# Substitutions in a nanobody against UPF0235 protein D3870_02840

The binder covers a surface formed by helical segments and adjoining loops of UPF0235 protein D3870_02840, from Pseudomonadota. All structures and binding effects described here are computed, and none has been measured.

Target sequence: MESPRLPNEAWCTPLPNGIRLAVQITPNAKKSEVIGVLGEALKIKLQAQPIEGRANEALVRYLAALFGVPKGAVTITQGLANRRKTVEITAHGVTMDGARQVLMPSGRE

Starting nanobody (VHH): QVQLQESGGGLVQPGGSLRLSCAASGSTSSILSMGWYRQPPGKQREWVATIAKAGFKLYADSVKGRFAISRDNAKNTVYLQMNDLKPEDTAVYYCNAKPPGGDSWGQGTQVTVSS

The predicted pose of the binder on its target:
Amino acid sequence: MESPRLPNEAWCTPLPNGIRLAVQITPNAKKSEVIGVLGEALKIKLQAQPIEGRANEALVRYLAALFGVPKGAVTITQGLANRRKTVEITAHGVTMDGARQVLMPSGRE
Amino acid sequence: QVQLQESGGGLVQPGGSLRLSCAASGSTSSILSMGWYRQPPGKQREWVATIAKAGFKLYADSVKGRFAISRDNAKNTVYLQMNDLKPEDTAVYYCNAKPPGGDSWGQGTQVTVSS
């Protein structure tokens, strides 16, 4: 594990009212799934056609379901047309520790 | 494909407590999070609390410190312990489950906080 020394890794940044995620998506997957962290981005496969609007909607829906927040709390702030995206989750109590629990399941060391 | 059944609502005095239960059945293995919403009289449904599959918990500011969400994975049941209840907590409480493809909702249970 490359960066265990920091409580926040480059893929996740704290915000006053939530978190910011750096993600890289791979559409056209059989199921939506967080693959892990590679470099400075969280790698996510999405069950969605590789079409901007559909992939973006699937990303928002998937992250909202993982955190259990309304879809309106999840916003793609950069990279709407790119596979590398910046996503903000703005909801009460969403923290980096919560993001690690939700997005980095028990295989994390 | 997920069925949700709430229970535990009722009439309670201000300052009192209630515990809501939500039993999930059907295709429960795909559920990523479960939680509670409520609809006060004449208002839109509002989010109350969430528990993610990994155990991470979130609360609306209006209930933080008074409500506690928990889960019994063996029973596929989520609970909402509601303490120090106030008249503004009066609402129909709905259980919510979020599989990857969309939300599932229960039928609701009425909570009334009144003298």
């Amino acid at each position: 594990m490359e960066s265990p020394r920091l409580p926040n890794e480059a893929w996740c940044t704290p915000l006053p009212n939530g978190i910011r995620l750096a993600v890289q998506i791979t559409p056209n997957a059989k199921k939506s799934e967080v693959i892990g962290v590679l470099g400075e981005a969280l790698k996510i496969k999405l069950q969605a056609q590789p079409i901007e609007g559909r992939a973006n909607e699937a990303l928002v829906r998937y992250l909202a379901a993982l955190f259990g927040v309304p879809k309106g709390a999840v916003t793609i702030t950069q990279g709407l047309a790119n596979r590398r995206k910046t996503v903000e989750i703005t909801a009460h109590g969403v923290t980096m520790d919560g993001a690690r629990q939700v997005l980095m399941p028990s295989g994390r060391e | 494909q997920v069925q949700l059944q709430e229970s535990g609502g009722g009439l309670v005095q201000p300052g009192g407590s209630l515990r809501l239960s939500c039993a999930a059945s059907g295709s429960t293995s795909s559920i990523l999070s479960m939680g509670w919403y409520r609809q006060p009289p004449g208002k839109q449904r509002e989010w109350v609390a969430t528990i993610a599959k990994a155990g991470f918990k979130l609360y609306a500011d209006s209930v933080k410190g008074r409500f506690a969400i928990s889960r019994d994975n063996a029973k596929n049941t989520v609970y909402l312990q509601m303490n120090d209840l106030k008249p503004e907590d009066t609402a129909v409480y709905y259980c919510n489950a979020k599989p990857p493809g969309g939300d599932s909702w229960g039928q609701g249970t009425q909570v009334t906080v009144s003298s």

Numbering is sequential along each chain, with no antibody scheme applied. On the target, the site runs from the helical segment Arg61 to Phe67 into a loop at Gly68 to Pro70. It also includes the loop His92 to Val94 and the helical residues Gly98, Gln101 and Val102.

## CDR1 and the first helical segment

The first variant combines Leu32Val and Tyr59Phe, and predicted affinity falls sharply. Binder Leu32 originally rests against target Tyr62, Ala65 and Leu66, while binder Tyr59 has no consistent contact. The variant cannot be placed reliably on the target. The shorter valine may fail to reach this hydrophobic patch, although the two substitutions are not separated.

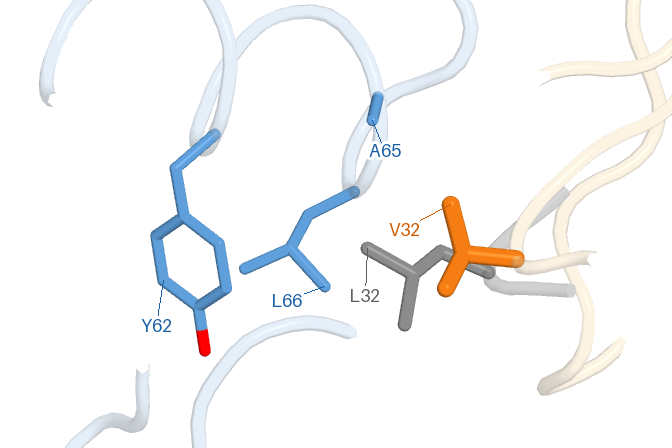
Leu32Val beside target Tyr62, Ala65 and Leu66, with the old side chain in gray, the new one in orange and target residues in blue. The close-ups each come from a single predicted structure, whose polar contacts are dashed; some don't hold up in repeat predictions, and the text doesn't count them.

The effect of Leu32Ser with Thr50Tyr is to reduce predicted binding greatly, again without a dependable bound arrangement. Serine removes most of the hydrophobic surface at binder position 32. Tyrosine puts a large ring where binder Thr50 lies against target Gly68 and hydrogen-bonds to its backbone. Either change could be responsible.

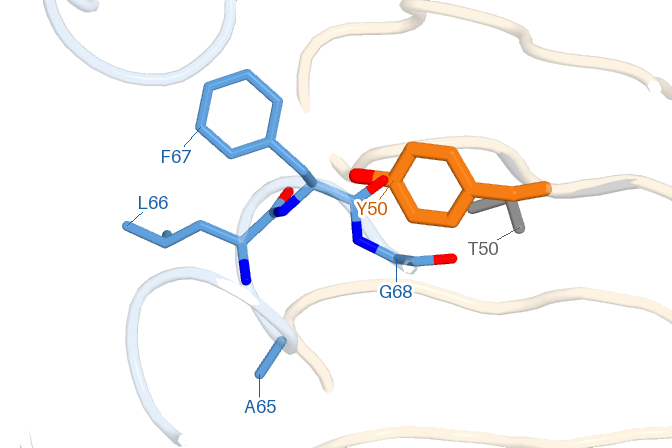
Thr50Tyr near target Ala65, Leu66, Phe67 and Gly68, with the variant superimposed on the earlier design's pose.

Leu32Tyr alone greatly weakens the modelled interaction, and the binder's position becomes uncertain. An aromatic ring therefore does not stand in for leucine against target Tyr62, Ala65 and Leu66. Taken with the valine and serine variants, this suggests that the patch selects for side-chain shape as well as hydrophobicity.

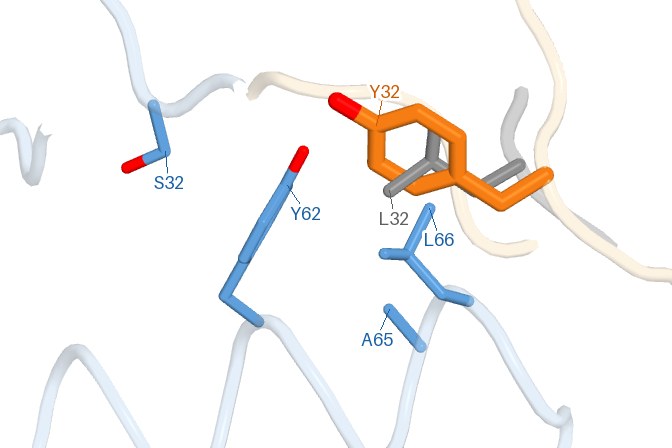
Leu32Tyr with target Ser32, Tyr62, Ala65 and Leu66.

## CDR2 and CDR3 across the site

With Tyr59Gly and Pro100His, predicted binding is worse than that of the best design so far, still the starting nanobody. Binder Gly59 grazes target His92, and position 100 trades a faint contact with target Arg61 for one with target Ser32. These marginal contacts do not explain the decline.

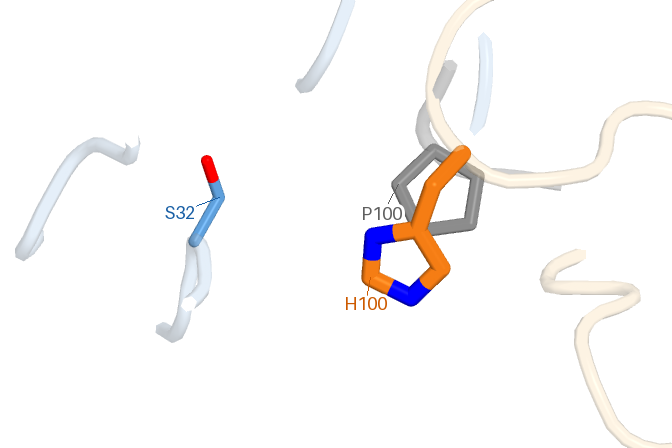
Pro100His beside target Ser32.

Ala52Tyr with Leu58Gln probably impairs recognition severely, according to the model, which finds no reliable placement. Binder Ala52 only brushes target Leu66 and Val102, but may have little room for a ring. Glutamine introduces a polar amide where binder Leu58 covers target Gly93 and Val94. The individual effects are unresolved.

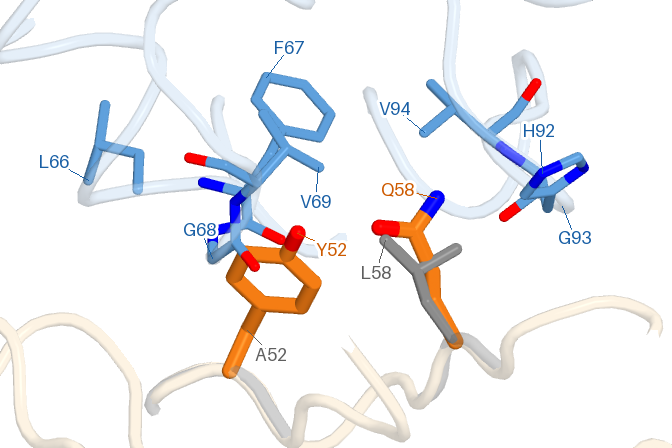
Leu58Gln and Ala52Tyr near target Leu66 to Val69 and His92 to Val94, with the variant superimposed on the earlier design's pose.

For Phe56Leu with Pro100Ala, predicted affinity improves greatly. Binder Leu56 keeps the phenylalanine's contacts with target Gly98 and Val102. Binder Ala100 forms a hydrogen bond through its backbone to target Arg61, which the proline only grazed, and the backbone of binder Ala54 gains one to target Gln101.

Replacing proline frees a backbone NH and relaxes the loop's geometry, which may allow the closer approach to Arg61. This variant alone cannot apportion the gain. Both substitutions are carried forward.

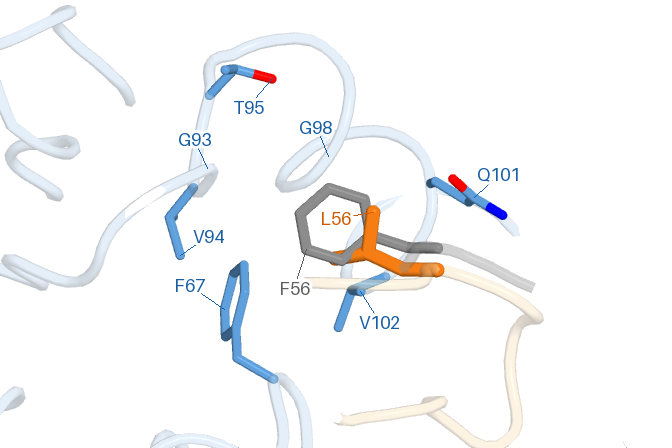
Phe56Leu among target Phe67, Val94, Gly98, Gln101 and Val102.

Adding Pro99Thr boosts predicted binding further. Both the old and the new binder residue make only glancing contact with target Ala65, so direct contacts do not account for the gain. Removing the second proline may help CDR3 adopt a suitable conformation. Thr99 joins Leu56 and Ala100 in the best design so far.

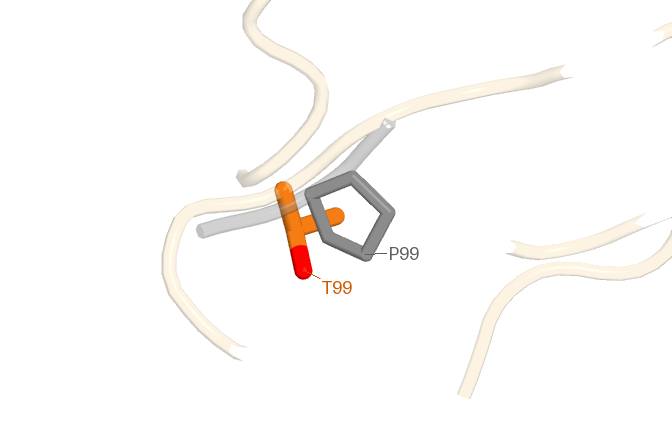
Pro99Thr, with no target residue near enough to be drawn.

## CDR2 and its neighbours

Ala54Arg leaves the modelled strength of the interaction essentially unchanged. Binder Arg54 keeps the backbone hydrogen bond to target Gln101, adds one to the backbone of Val102, and lies against Val102 and Pro105 instead of Gln101. The cost of ordering a long, charged side chain may offset these additions. Ala54 is retained.

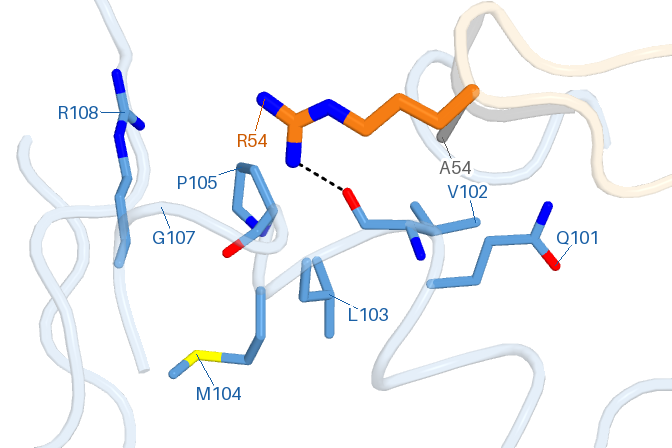
Ala54Arg beside target Gln101, Val102 and Pro105.

After Leu58Asn, predicted binding is far worse than that of the best design so far. Binder Asn58 gives up the leucine's nonpolar contacts with target Gly93 and Val94, hydrogen-bonds to the backbones of Phe67, Gly68 and Gly93, and touches Val69.

Nearby contacts rearrange. Binder Thr50 loses its hydrogen bond to target Gly68, and binder Leu56 moves from target Phe67 and Gly98 to Val94, while binder Ala52 and Ala54 gain contacts with target Phe67 and Val102, respectively. The new hydrogen bonds probably do little more than replace those made with water, leaving the lost hydrophobic packing uncompensated.

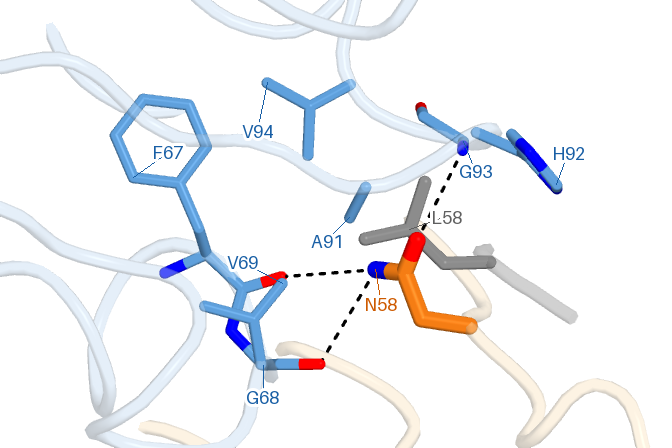
Leu58Asn between target Phe67 to Val69 and His92 to Val94.

The reversion Leu56Phe probably impairs recognition, by the model's estimate. In the best design so far, binder Leu56 contacts target Phe67 as well as Gly98 and Val102. Phenylalanine keeps the latter two but exchanges Phe67 for Val94. This single substitution isolates a preference for leucine, whose branched side chain may fit the recess better than a flat ring.

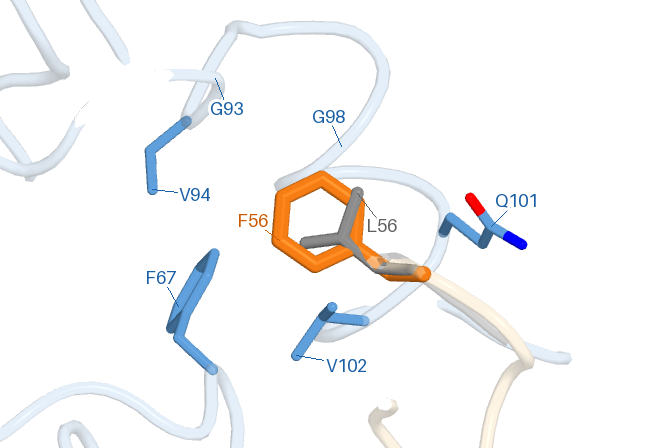
Leu56Phe among target Phe67, Val94, Gly98 and Val102.

For Ala52Thr with Lys98Leu, predicted affinity drops steeply and no bound geometry is well supported. Threonine adds bulk near target Leu66 and Val102. Leucine removes the charge and reach of binder Lys98, which lies along target Ala65 and Gly68. Both enlargements at binder position 52 accompany large losses, but neither is tested alone.

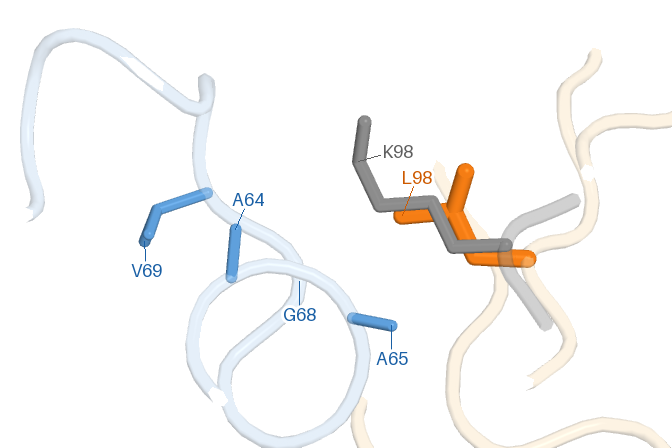
Lys98Leu beside target Ala64, Ala65, Gly68 and Val69.

Together, Ala54Val and Gly55Asn reduce predicted binding. Binder Val54 touches target Gln101 and Val102 but lacks the backbone hydrogen bond to Gln101. Binder Asn55 loses the glycine's faint contact with Gln101, and binder Leu56 separates from target Phe67. Since position 54 accommodates arginine, size alone is an unlikely cause. Branching near the backbone or the loss of glycine may instead distort the turn.

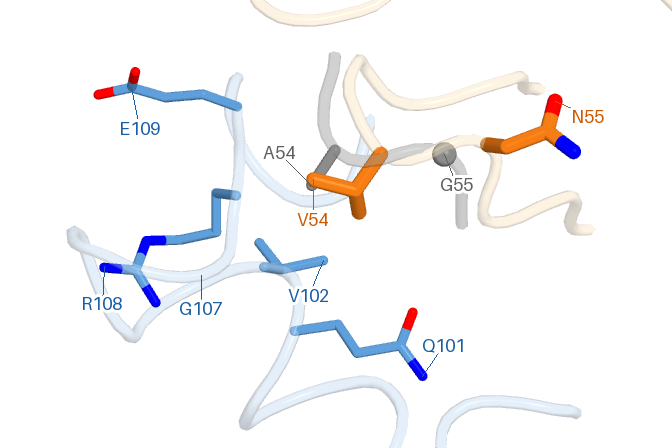
Ala54Val and Gly55Asn near target Gln101, Val102 and Arg108.

Leu58Asn with Asp103Glu greatly weakens the modelled interaction. Binder Asn58 again replaces nonpolar packing with hydrogen bonds to the target backbone, and binder Lys98 loses contact with target Gly68. Neither acid at binder position 103 consistently reaches the target. Leu58Asn, already costly alone, is enough to explain the result.

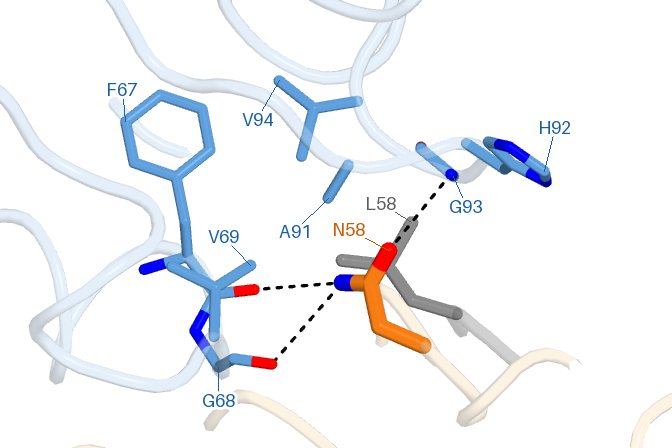
Leu58Asn with target Phe67, Gly68, Val69, Gly93 and Val94.

## The CDR3 edge and the target loops

With Gly101Val, predicted binding is on par with that of the best design so far. Binder Gly101 skims target Arg61, and valine adds only a similarly light contact with target Gln47. The position appears to have room for a side chain but little surface to bury it against. The substitution is not kept.

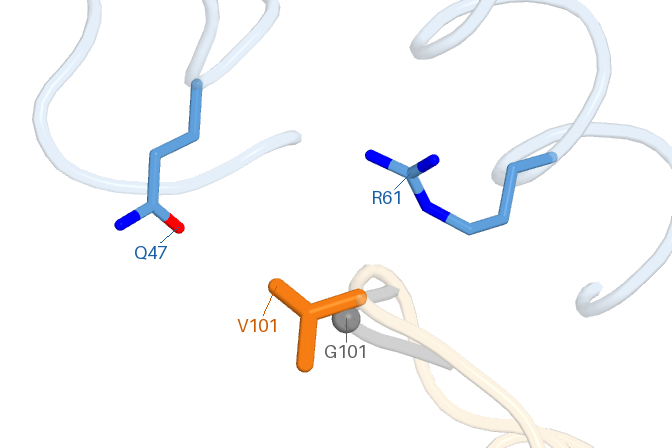
Gly101Val near target Gln47 and Arg61.

Gly102Ser probably leaves recognition intact in the model. Binder position 102 stays at the fringe of target Arg61, and the added hydroxyl forms no hydrogen bond with the target. Elsewhere, binder Lys64 gains a contact with target His92, with no evident net benefit. Gly102 is retained.

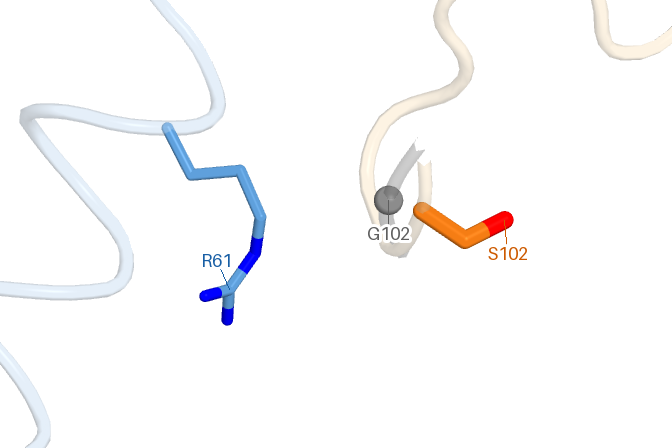
Gly102Ser near target Arg61.

When Leu58Asn accompanies Gly102Ser, predicted affinity worsens markedly. Binder Ser102 remains peripheral, Asn58 makes the same backbone contacts as before, and binder Lys98 again loses target Gly68. Because Gly102Ser alone is about neutral, the loss points to the asparagine.

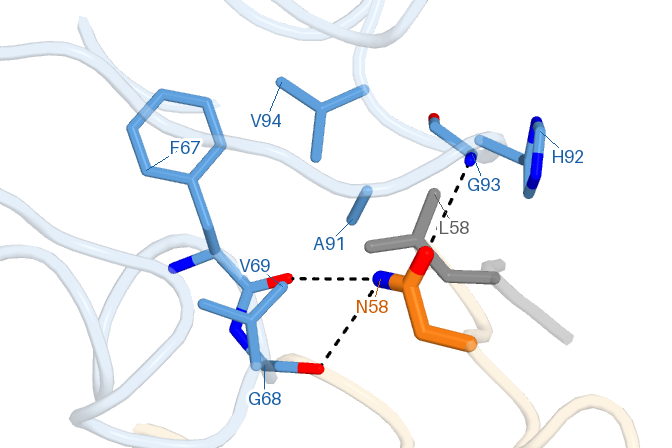
Leu58Asn near target Phe67, Gly68, Gly93 and Val94.

The effect of Ser30Leu with Leu58Asn is a large reduction in predicted binding. Binder position 30 makes no lasting contact as either residue, while Asn58 again bonds to the target backbone. Binder Ala52 and Ala54 gain contacts with target Phe67 and Val102, but the Thr50 hydrogen bond and Lys98 contact with target Gly68 disappear, as does the Leu56 contact with Phe67. The pattern largely repeats that of Leu58Asn alone.

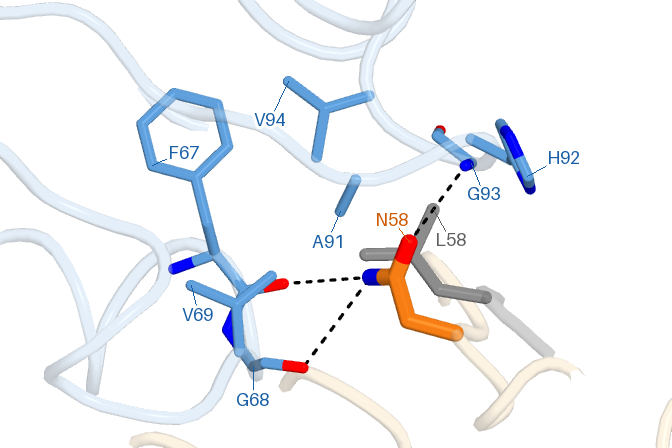
Leu58Asn beside target Phe67, Gly68, Val69 and Gly93.

## CDR1 and CDR3 around target Ala65

Ser33Ile with Ala100Ile greatly weakens the modelled interaction, leaving the binder without a well-defined position. Isoleucine removes the hydroxyl through which binder Ser33 bonds to the backbone of target Ala65. It also adds bulk where binder Ala100 sits against target Tyr62 and bonds through its backbone to Arg61. The lost bond, crowding or both may be responsible.

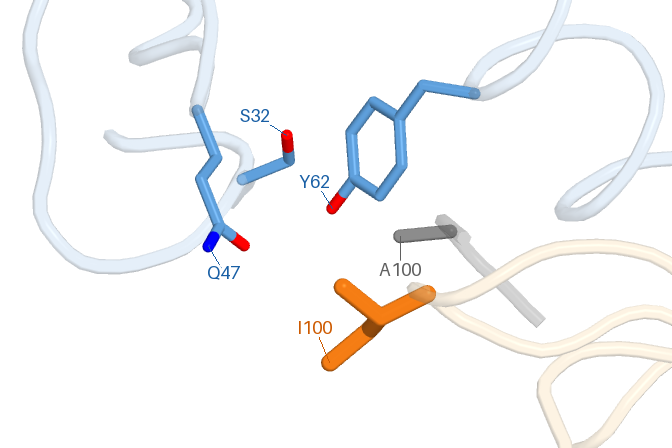
Ala100Ile near target Ser32, Gln47 and Tyr62, with the variant superimposed on the earlier design's pose.

After Leu32Ile and Lys98Arg, predicted binding is far worse than that of the best design so far, and the binder shifts on the target. Binder Ile32 loses the leucine's contacts with target Tyr62, Ala65 and Leu66. Binder Arg98 stays against target Ala65 and Gly68 and adds a hydrogen bond to the backbone of Ala64.

Binder Leu58 exchanges target Gly93 for Phe67, while the Ala54 bond to target Gln101 and the Ala100 contact with target Tyr62 are lost. The result fits a strict shape requirement at position 32, although arginine may contribute to the shift.

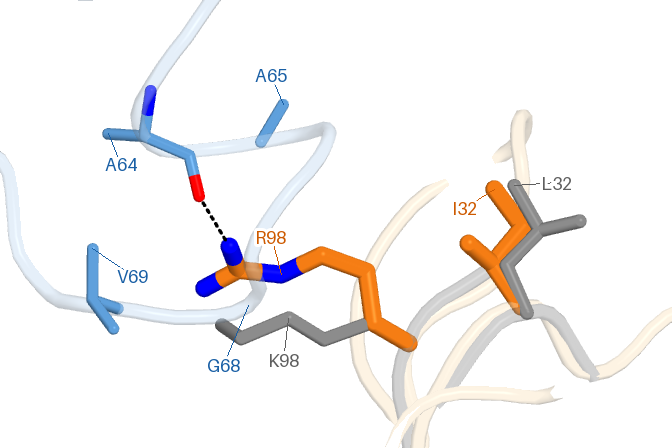
Lys98Arg and Leu32Ile with target Ala64, Ala65, Gly68 and Val69, with the earlier binder superimposed on the new pose.

## The resulting interface

The best design overall carries Phe56Leu, Pro99Thr and Pro100Ala. It is predicted to bind far better than the starting nanobody, and its interface is modelled with confidence.

Final sequence: QVQLQESGGGLVQPGGSLRLSCAASGSTSSILSMGWYRQPPGKQREWVATIAKAGLKLYADSVKGRFAISRDNAKNTVYLQMNDLKPEDTAVYYCNAKTAGGDSWGQGTQVTVSS

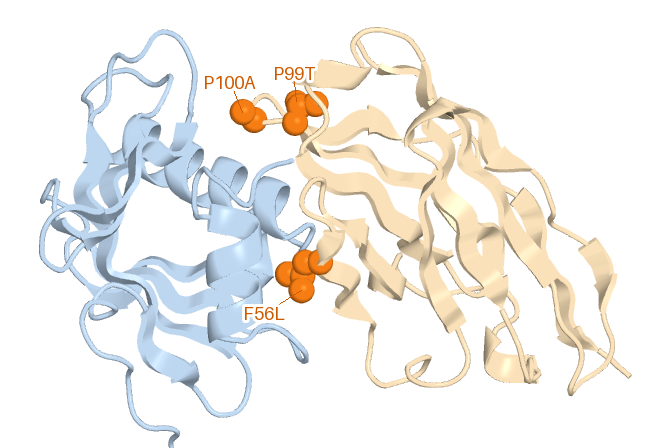
The final complex, with the target in pale blue, the binder in pale orange and the side chains that differ from the start as orange spheres.

The predictions favor leucine at three binder positions: 32 against target Tyr62, Ala65 and Leu66; 56 against Phe67, Gly98 and Val102; and 58 against Gly93 and Val94. Single substitutions support each preference.

Small residues supply most of the modelled hydrogen bonds. Binder Ser33 and Thr50 engage the backbones of target Ala65 and Gly68, while the backbones of binder Ala54 and Ala100 engage target Gln101 and Arg61. Threonine is favored over proline at binder position 99. Binder Lys98 lies along target Ala65 and Gly68, and in the framework, untested by substitution, Asp61 bonds to target His92 while Tyr37 and Trp47 contact target Pro70.

The predictions argue against replacing Leu32, an aromatic ring at binder position 56, or a polar amide at 58, even one that adds hydrogen bonds. More tentatively, since the evidence comes from paired substitutions, they favor keeping Gly55 and Lys98 and avoiding bulk at 33, 50, 52 and 100. Arginine at 54, valine at 101 and serine at 102 are tolerated but bring no predicted gain.